The target was TsaB from the Parcubacteria group, the type 1 dimerization subunit of the tRNA (adenosine(37)-N6)-threonylcarbamoyltransferase complex. The site was a mostly helical surface with both charged and hydrophobic side chains.

Target sequence: MIMIINTADEAKVFVGLVNDAKLVSAKRFLARHRQAEKLLVAIDKILKQNKVTLSDLTGVAVVTGPGPFTALRIGVVTANTLAWSLQCPVLGIKNDEFTNDRSLAKLVSEKMKHQQRGIVVPFYNKEPNITKKK

The binder was a 122-residue nanobody, which began without a reliably modelled position on the target.

Starting sequence: QVQLVESGGALVQPGGSLRLSCAASGFTVSTAYMRWYRQAPGKEREWVATILRILGLTAYEDSVKGRFTISRDDARNTVYLQMNSLKPEDTAVYYCAKFDVPSDDDDRIDSWGQGTQVTVSS

Here is the predicted structure of the unmutated complex.
Amino acid sequence: MIMIINTADEAKVFVGLVNDAKLVSAKRFLARHRQAEKLLVAIDKILKQNKVTLSDLTGVAVVTGPGPFTALRIGVVTANTLAWSLQCPVLGIKNDEFTNDRSLAKLVSEKMKHQQRGIVVPFYNKEPNITKKK
Amino acid sequence: QVQLVESGGALVQPGGSLRLSCAASGFTVSTAYMRWYRQAPGKEREWVATILRILGLTAYEDSVKGRFTISRDDARNTVYLQMNSLKPEDTAVYYCAKFDVPSDDDDRIDSWGQGTQVTVSS
Repeated sequence: MIMIINTADEAKVFVGLVNDAKLVSAKRFLARHRQAEKLLVAIDKILKQNKVTLSDLTGVAVVTGPGPFTALRIGVVTANTLAWSLQCPVLGIKNDEFTNDRSLAKLVSEKMKHQQRGIVVPFYNKEPNITKKK
Repeated sequence: QVQLVESGGALVQPGGSLRLSCAASGFTVSTAYMRWYRQAPGKEREWVATILRILGLTAYEDSVKGRFTISRDDARNTVYLQMNSLKPEDTAVYYCAKFDVPSDDDDRIDSWGQGTQVTVSS
């Protein structure tokens, strides 16, 4: 089972569970304060409600941007920490790689098959560069 | 009966370190969500760090990330806050808190400690 984290959409928080390319559960809420802590609480809630343990996770996917610096960092750090603790792959997804929850779940499931362990980094709207960052 | 007792607060110089302890009784810390809060004079109590019951995953307020570490010793039923690179703006009463997460979206603090004073001053 794969967990998806998205904090790239301003104050919005998304946590999803994917099994066999299908989004089987999701939590979606606004978090203006304590977003990092509320994300962790939502992760625990979604696992408990679906009777899934952390050891049942085979990968973690996170939206890496573009998006606001502080919000992106929260999701990315959480995903990297979770994947490190579970010794499973972590996968970064950009906003323009999916259009809805269904396409996101399909994309994550396909890309995770080939994903190695590591870390992901956020893609910010930090500074526009005239020559564009690759 | 749930009790939380903070200790370890002291006067320290900027750049110094302290370790706060929160001794718990009436429940097992590994089965609960544990938080540290702090309250500076004339300010509202603000969240500092959280440790989850499973895997010990942690989250931090941005201003303390990289400097503070929340941890837990299940054998001593105690939660810690290791504070490094202390700054004058870290001066506050630090509170340990326990909360349960209901099945819905409401998260409320069930129990607080009495607090321990940390003062960072030259």

All structures and binding effects described here were computed, and none was measured. Residues are numbered sequentially along each chain, not by an antibody scheme. Each step made one substitution in the baseline, the best design up to that point.

The first step was Leu55→Gly in CDR2, the nanobody's second binding loop. With the starting complex unsettled, the leucine had no identifiable partners. Per the model, binding moved downward relative to the baseline. The variant could not be placed reliably either, so no contact explained the loss, and leucine stayed.

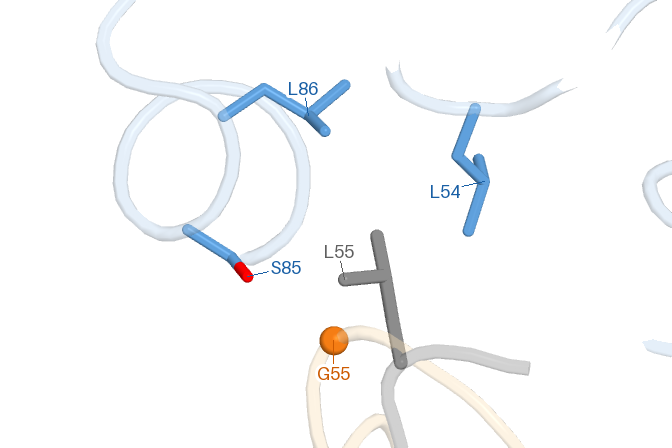
Leu55→Gly, with the old side chain in gray, the new residue in orange, and target Leu54, Ser85 and Leu86 in blue. Here and below, any dashes link polar atoms that lie close in one sampled model; the text goes by what most predictions agree on, which may be fewer bonds.

Step two made Val101→Glu in CDR3, where the valine's contacts were likewise unknown. The predicted result was parity with the baseline. The glutamate found no consistent partner on the target and was not kept.

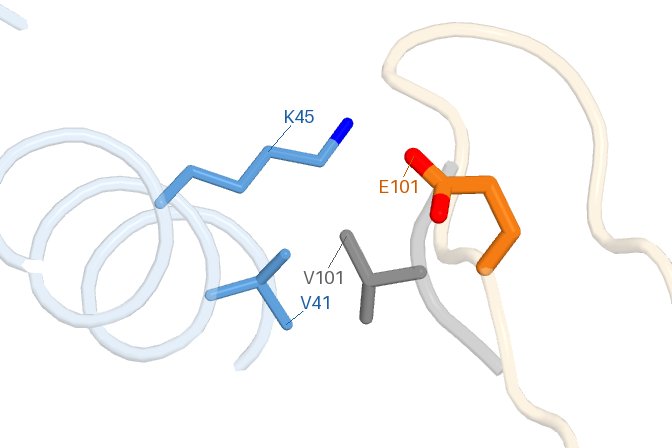
Val101→Glu, with target Val41 and Lys45.

Step three tried Leu55→Ala, still with no defined contacts for the leucine. The computed call on binding was unfavorable. The complex remained unsettled, although two losses from shortening this side chain suggested that its bulk was useful.

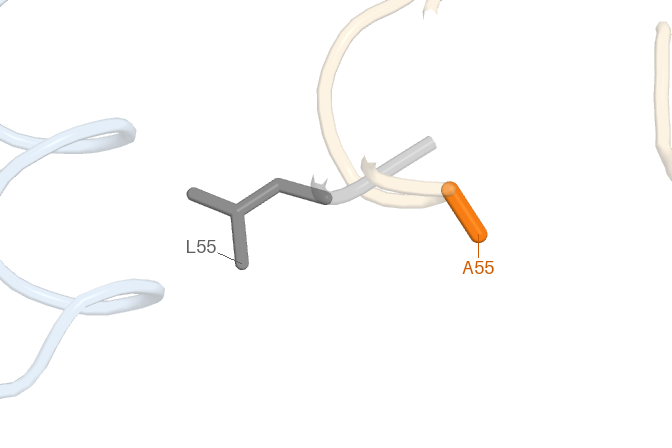
Leu55→Ala, with the old binder laid onto the new pose and no target residue near enough to draw.

Step four was Thr50→Arg in CDR2, replacing a small polar residue whose partners could not be assigned. Predicted binding fell below the baseline. The long, positive arginine brought no dependable binding geometry, which left the cause open, and threonine stayed.

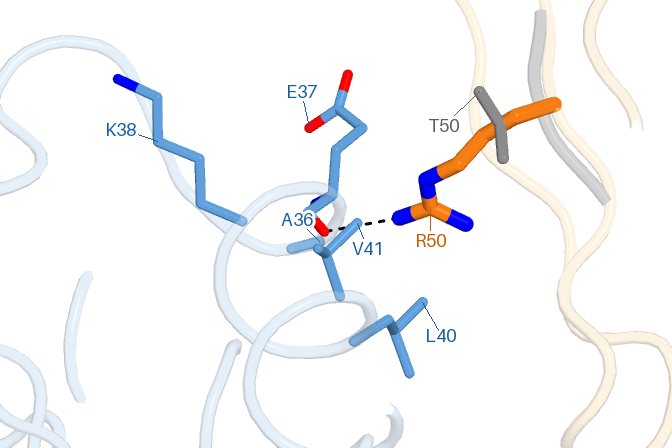
Thr50→Arg, with the old binder laid onto the new pose beside target Ala36, Glu37, Lys38, Leu40 and Val41.

Step five, Phe99→Tyr, added a hydroxyl to a CDR3 ring with no established contacts. Modelled binding came out about level with the baseline. The tyrosine did not engage the target consistently, and phenylalanine was retained.

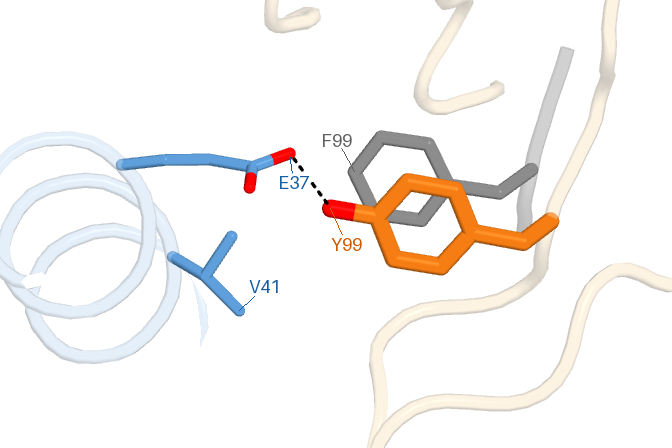
Phe99→Tyr, with target Glu37 and Val41.

Step six made Pro102→Asp in CDR3, where the proline also had no assignable partner. The predicted effect on binding was favorable, and the variant became the baseline. The nanobody now had a defined position, with its Asp102 forming a salt bridge to target Lys48. That charge pair probably helped anchor the loop, though releasing proline's backbone constraint may also have contributed.

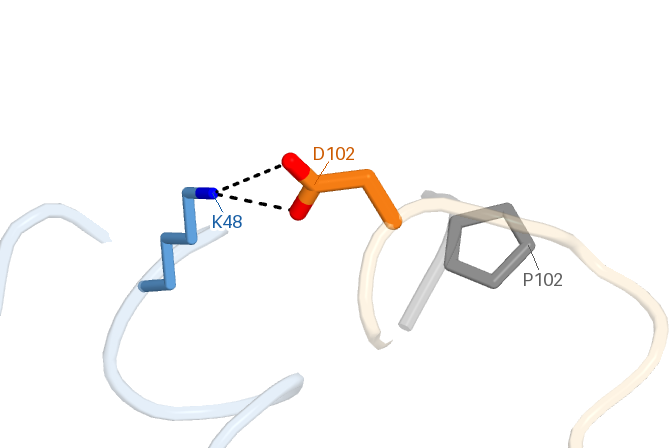
Pro102→Asp, with target Lys48.

Step seven was Thr50→Asn. In the new baseline, the threonine lay against target Glu37 and hydrogen-bonded to it. Per the model, binding moved sharply downward, and the complex lost its defined arrangement. Asparagine can also donate hydrogen bonds, so the position seemed to depend on threonine's particular shape and reach.

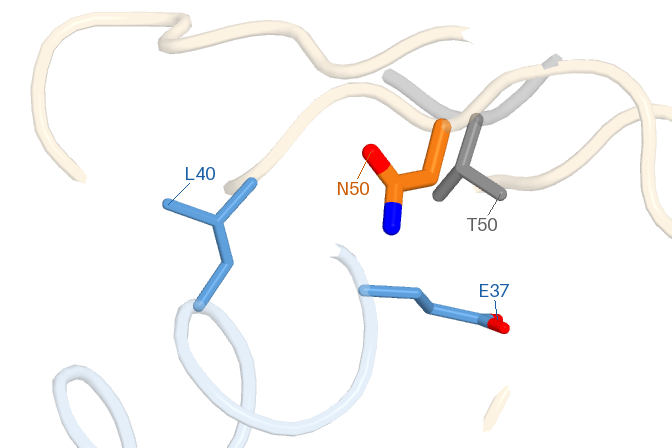
Thr50→Asn, with target Glu37 and Leu40.

Step eight returned to Leu55→Gly, with the leucine now resting on target Leu54 and Ser85. The result was a large predicted loss relative to the baseline. The nanobody could no longer be placed with confidence. Glycine likely removed a hydrophobic anchor and may have loosened the loop as well.

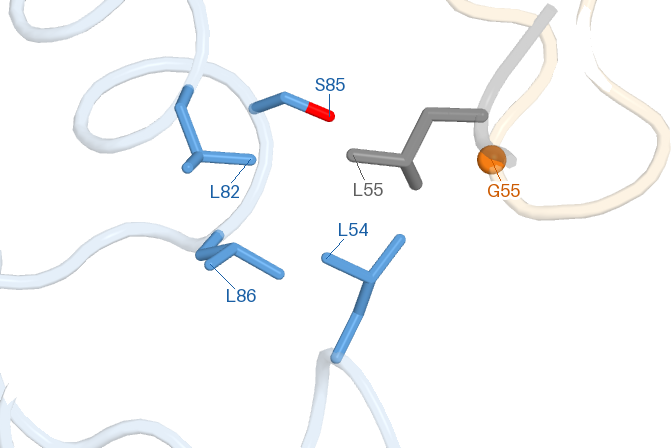
Leu55→Gly, with target Leu54, Leu82, Ser85 and Leu86.

Step nine made Tyr33→Asn in CDR1. The tyrosine had pressed against target Val41 and Asp44 and hydrogen-bonded to the latter. The computed call was strongly favorable, and Asn33 joined Asp102 in the baseline.

The smaller asparagine kept a hydrogen bond to target Asp44, and contacts appeared in the other loops. Binder Arg53 settled against target Asp44 and no longer sat near the like charge of target Lys48. Binder Ile54 met target Ile43, and binder Asp100 formed a salt bridge with target Lys48. A plausible reading was that the bulky ring had kept the neighboring loops from seating fully.

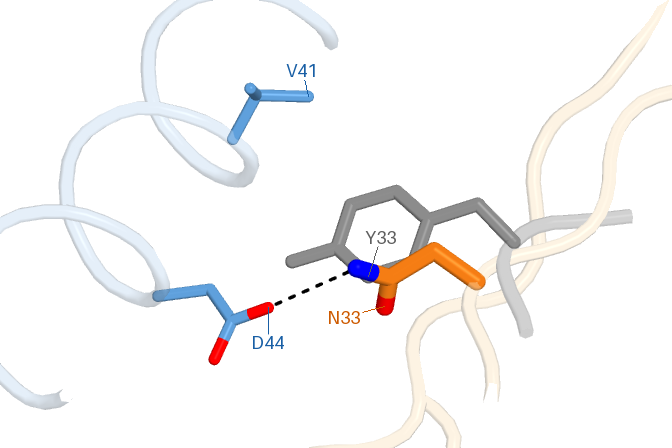
Tyr33→Asn, with target Val41 and Asp44.

Step ten, Phe99→Glu, replaced a ring that lay on target Val41. Predicted binding dropped far below the baseline. The glutamate formed a salt bridge with target Lys45, binder Asp104 and the backbone of binder Asp105 hydrogen-bonded to target Gln49 and Lys45 respectively, and binder Leu52 reached target Val41. However, binder Asp100 lost its bridge to target Lys48, and binder Val101 came away from target Asp44 and Lys45. The new contacts apparently could not repay the loss of the ring and the disturbance to CDR3.

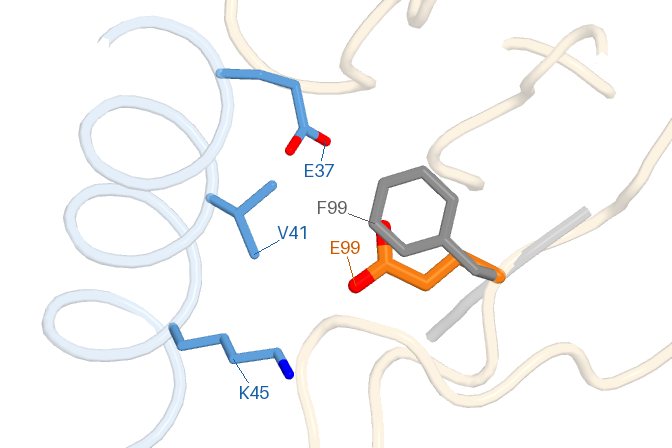
Phe99→Glu, with target Glu37, Val41 and Lys45.

Step eleven was Asp100→Asn, which neutralized a residue paired with target Lys48. The model gave roughly equal binding, and the baseline stood. Asn100 had no persistent target contact. The salt bridge therefore seemed dispensable, perhaps because binder Asp102 already offered the same lysine a partner.

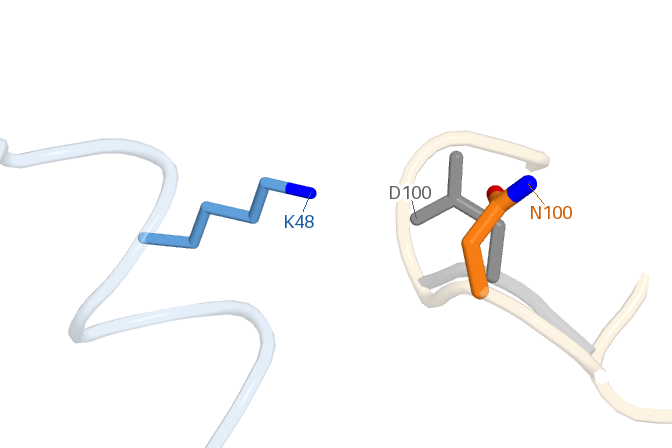
Asp100→Asn, with target Lys48.

Step twelve made Leu52→Val in CDR2, shortening a side chain that touched target Leu40. The predicted effect was neutral, so leucine stayed. Valine still reached target Leu40, and binder Ala59 gained a contact with target Ala36. A somewhat smaller hydrophobic residue appeared able to do the same job.

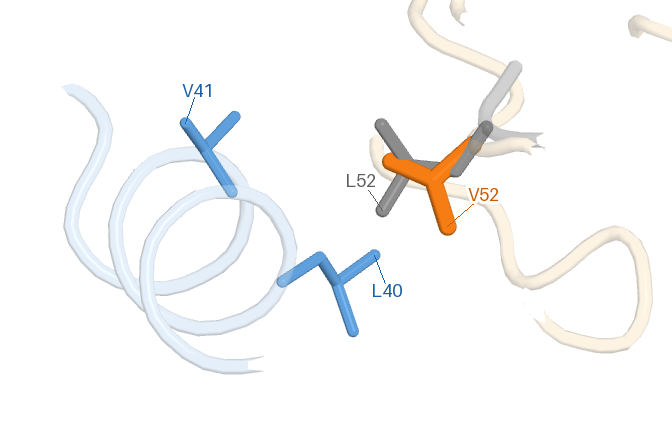
Leu52→Val, with target Leu40 and Val41.

Step thirteen applied Leu55→Gly to the baseline carrying Asn33, where the leucine again met target Leu54 and Ser85. Modelled binding moved downward. This time the complex held its arrangement, with glycine only grazing those two residues and binder Leu57 picking up target Leu82. The rest of the interface may have cushioned the loss without replacing the missing side chain.

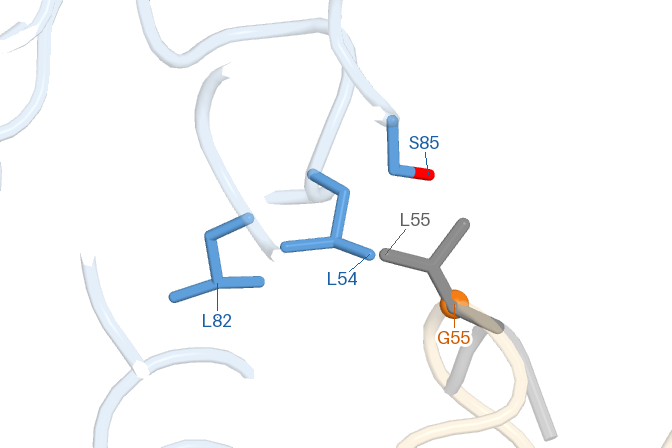
Leu55→Gly, with target Leu54, Leu82 and Ser85.

Step fourteen was Val101→Gln. The valine had nestled among target Asp44, Lys45 and Lys48. The computed result was a loss relative to the baseline. Gln101 made a backbone hydrogen bond with target Lys48, but binder Asp100 lost its bridge to that lysine and the positive binder Arg53 ended up near it. Charged side chains have carbon stems, and compact valine probably fitted against these better than glutamine did. Glutamate had made little difference here earlier, possibly because that baseline had no settled fit to disturb.

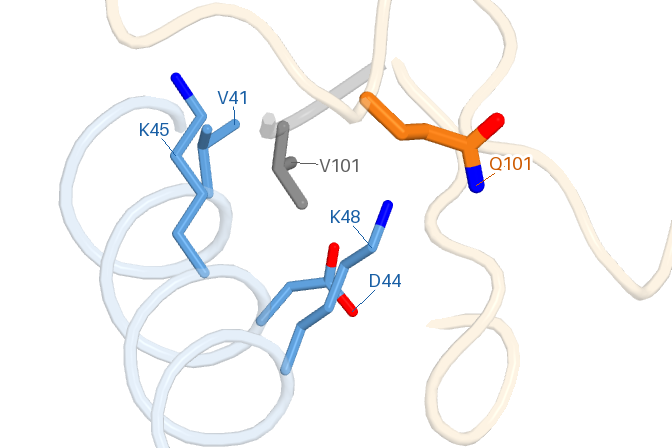
Val101→Gln, with target Val41, Asp44, Lys45 and Lys48.

Step fifteen, Leu52→Trp, placed an aromatic side chain where leucine had contacted target Leu40. The call on predicted binding was strongly unfavorable, and no reliable complex emerged. Since valine had been tolerated, the likeliest explanation was that tryptophan was too large for the space.

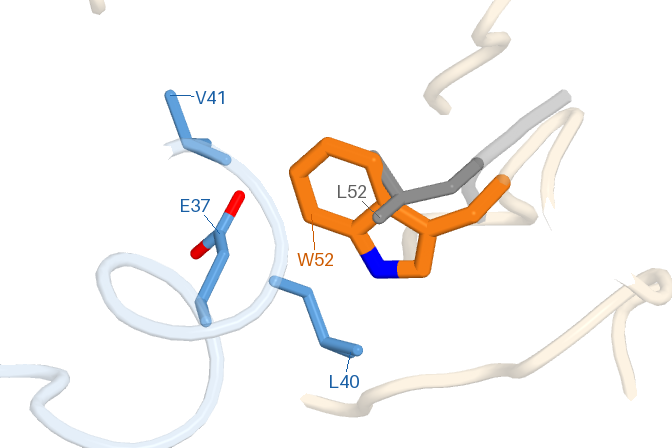
Leu52→Trp, with target Glu37, Leu40 and Val41.

Step sixteen made Leu57→Val in CDR2, at another leucine lying against target Leu40. Per the model, binding fell steeply from the baseline. Valine still touched target Leu40, so the contacts did not explain the drop. Shorter reach or branching next to the backbone may have mattered.

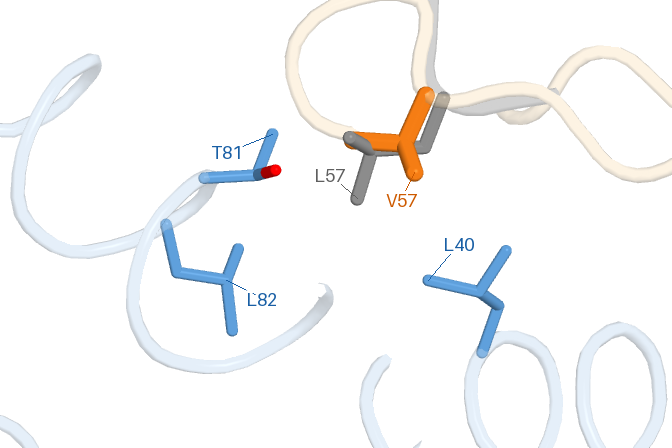
Leu57→Val, with target Leu40, Thr81 and Leu82.

Step seventeen tried Leu57→Ile, changing the shape but not the size of the side chain on target Leu40. The outcome was a large predicted loss, and leucine stayed. Isoleucine kept that contact, while binder Ile54 lost its hold on target Ile43. Valine and isoleucine both branch at the beta carbon, whereas leucine branches one carbon farther out, so shape offered a better shared explanation than size.

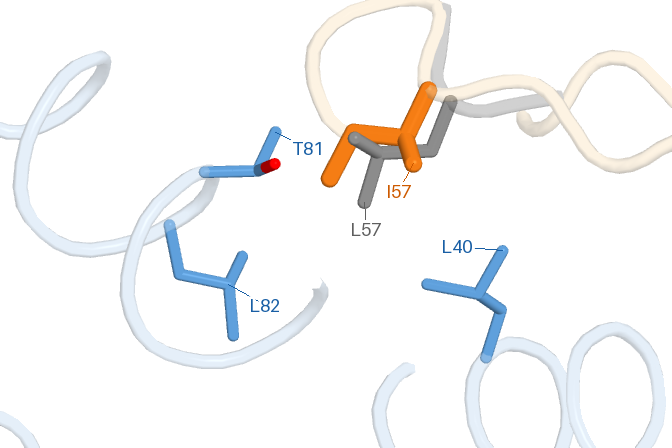
Leu57→Ile, with target Leu40, Thr81 and Leu82.

The best design overall was the baseline from step nine, carrying Pro102→Asp and Tyr33→Asn. It was predicted to bind far better than the starting nanobody, through a confidently modelled interface.

Final sequence: QVQLVESGGALVQPGGSLRLSCAASGFTVSTANMRWYRQAPGKEREWVATILRILGLTAYEDSVKGRFTISRDDARNTVYLQMNSLKPEDTAVYYCAKFDVDSDDDDRIDSWGQGTQVTVSS

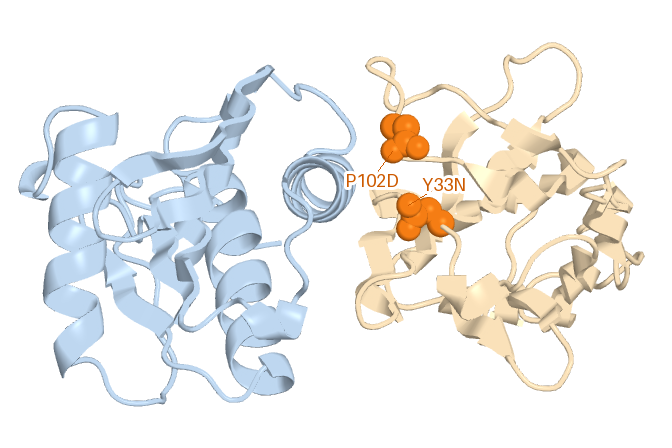
The final complex, with the target in pale blue, the binder in pale orange, and the substituted binder side chains Asn33 and Asp102 as orange spheres.

Taken together, the predictions favored a binder with closely fitted hydrophobic contacts and well-placed polar partners. The gains came from an acidic residue at binder position 102, facing target Lys48, and a compact hydrogen-bonding residue at position 33, facing target Asp44. In CDR2, the predictions favored threonine at 50 against target Glu37, leucine at 55 against target Leu54 and Ser85, and two aliphatic residues on target Leu40: leucine or valine at 52, and specifically leucine at 57. In CDR3, they favored phenylalanine at 99 on target Val41 and valine at 101, while the charge at 100 appeared optional.

Other modelled contacts were never tested by substitution. These included binder Trp47 on target Arg34 and Glu37, and binder Ile54 on target Ile43. Untested salt bridges joined binder Arg35 to target Glu37, binder Arg53 to target Asp44, binder Asp106 to target Lys45, and binder Asp107 to target Arg34 and Lys38.

On the binder, the predictions argued against trimming position 55, crowding 52 with a large ring, putting a beta-branched residue at 57, or exchanging Thr50 for asparagine or arginine. They also disfavored giving up the hydrophobic packing at 99 or 101, even in return for a new salt bridge or hydrogen bond.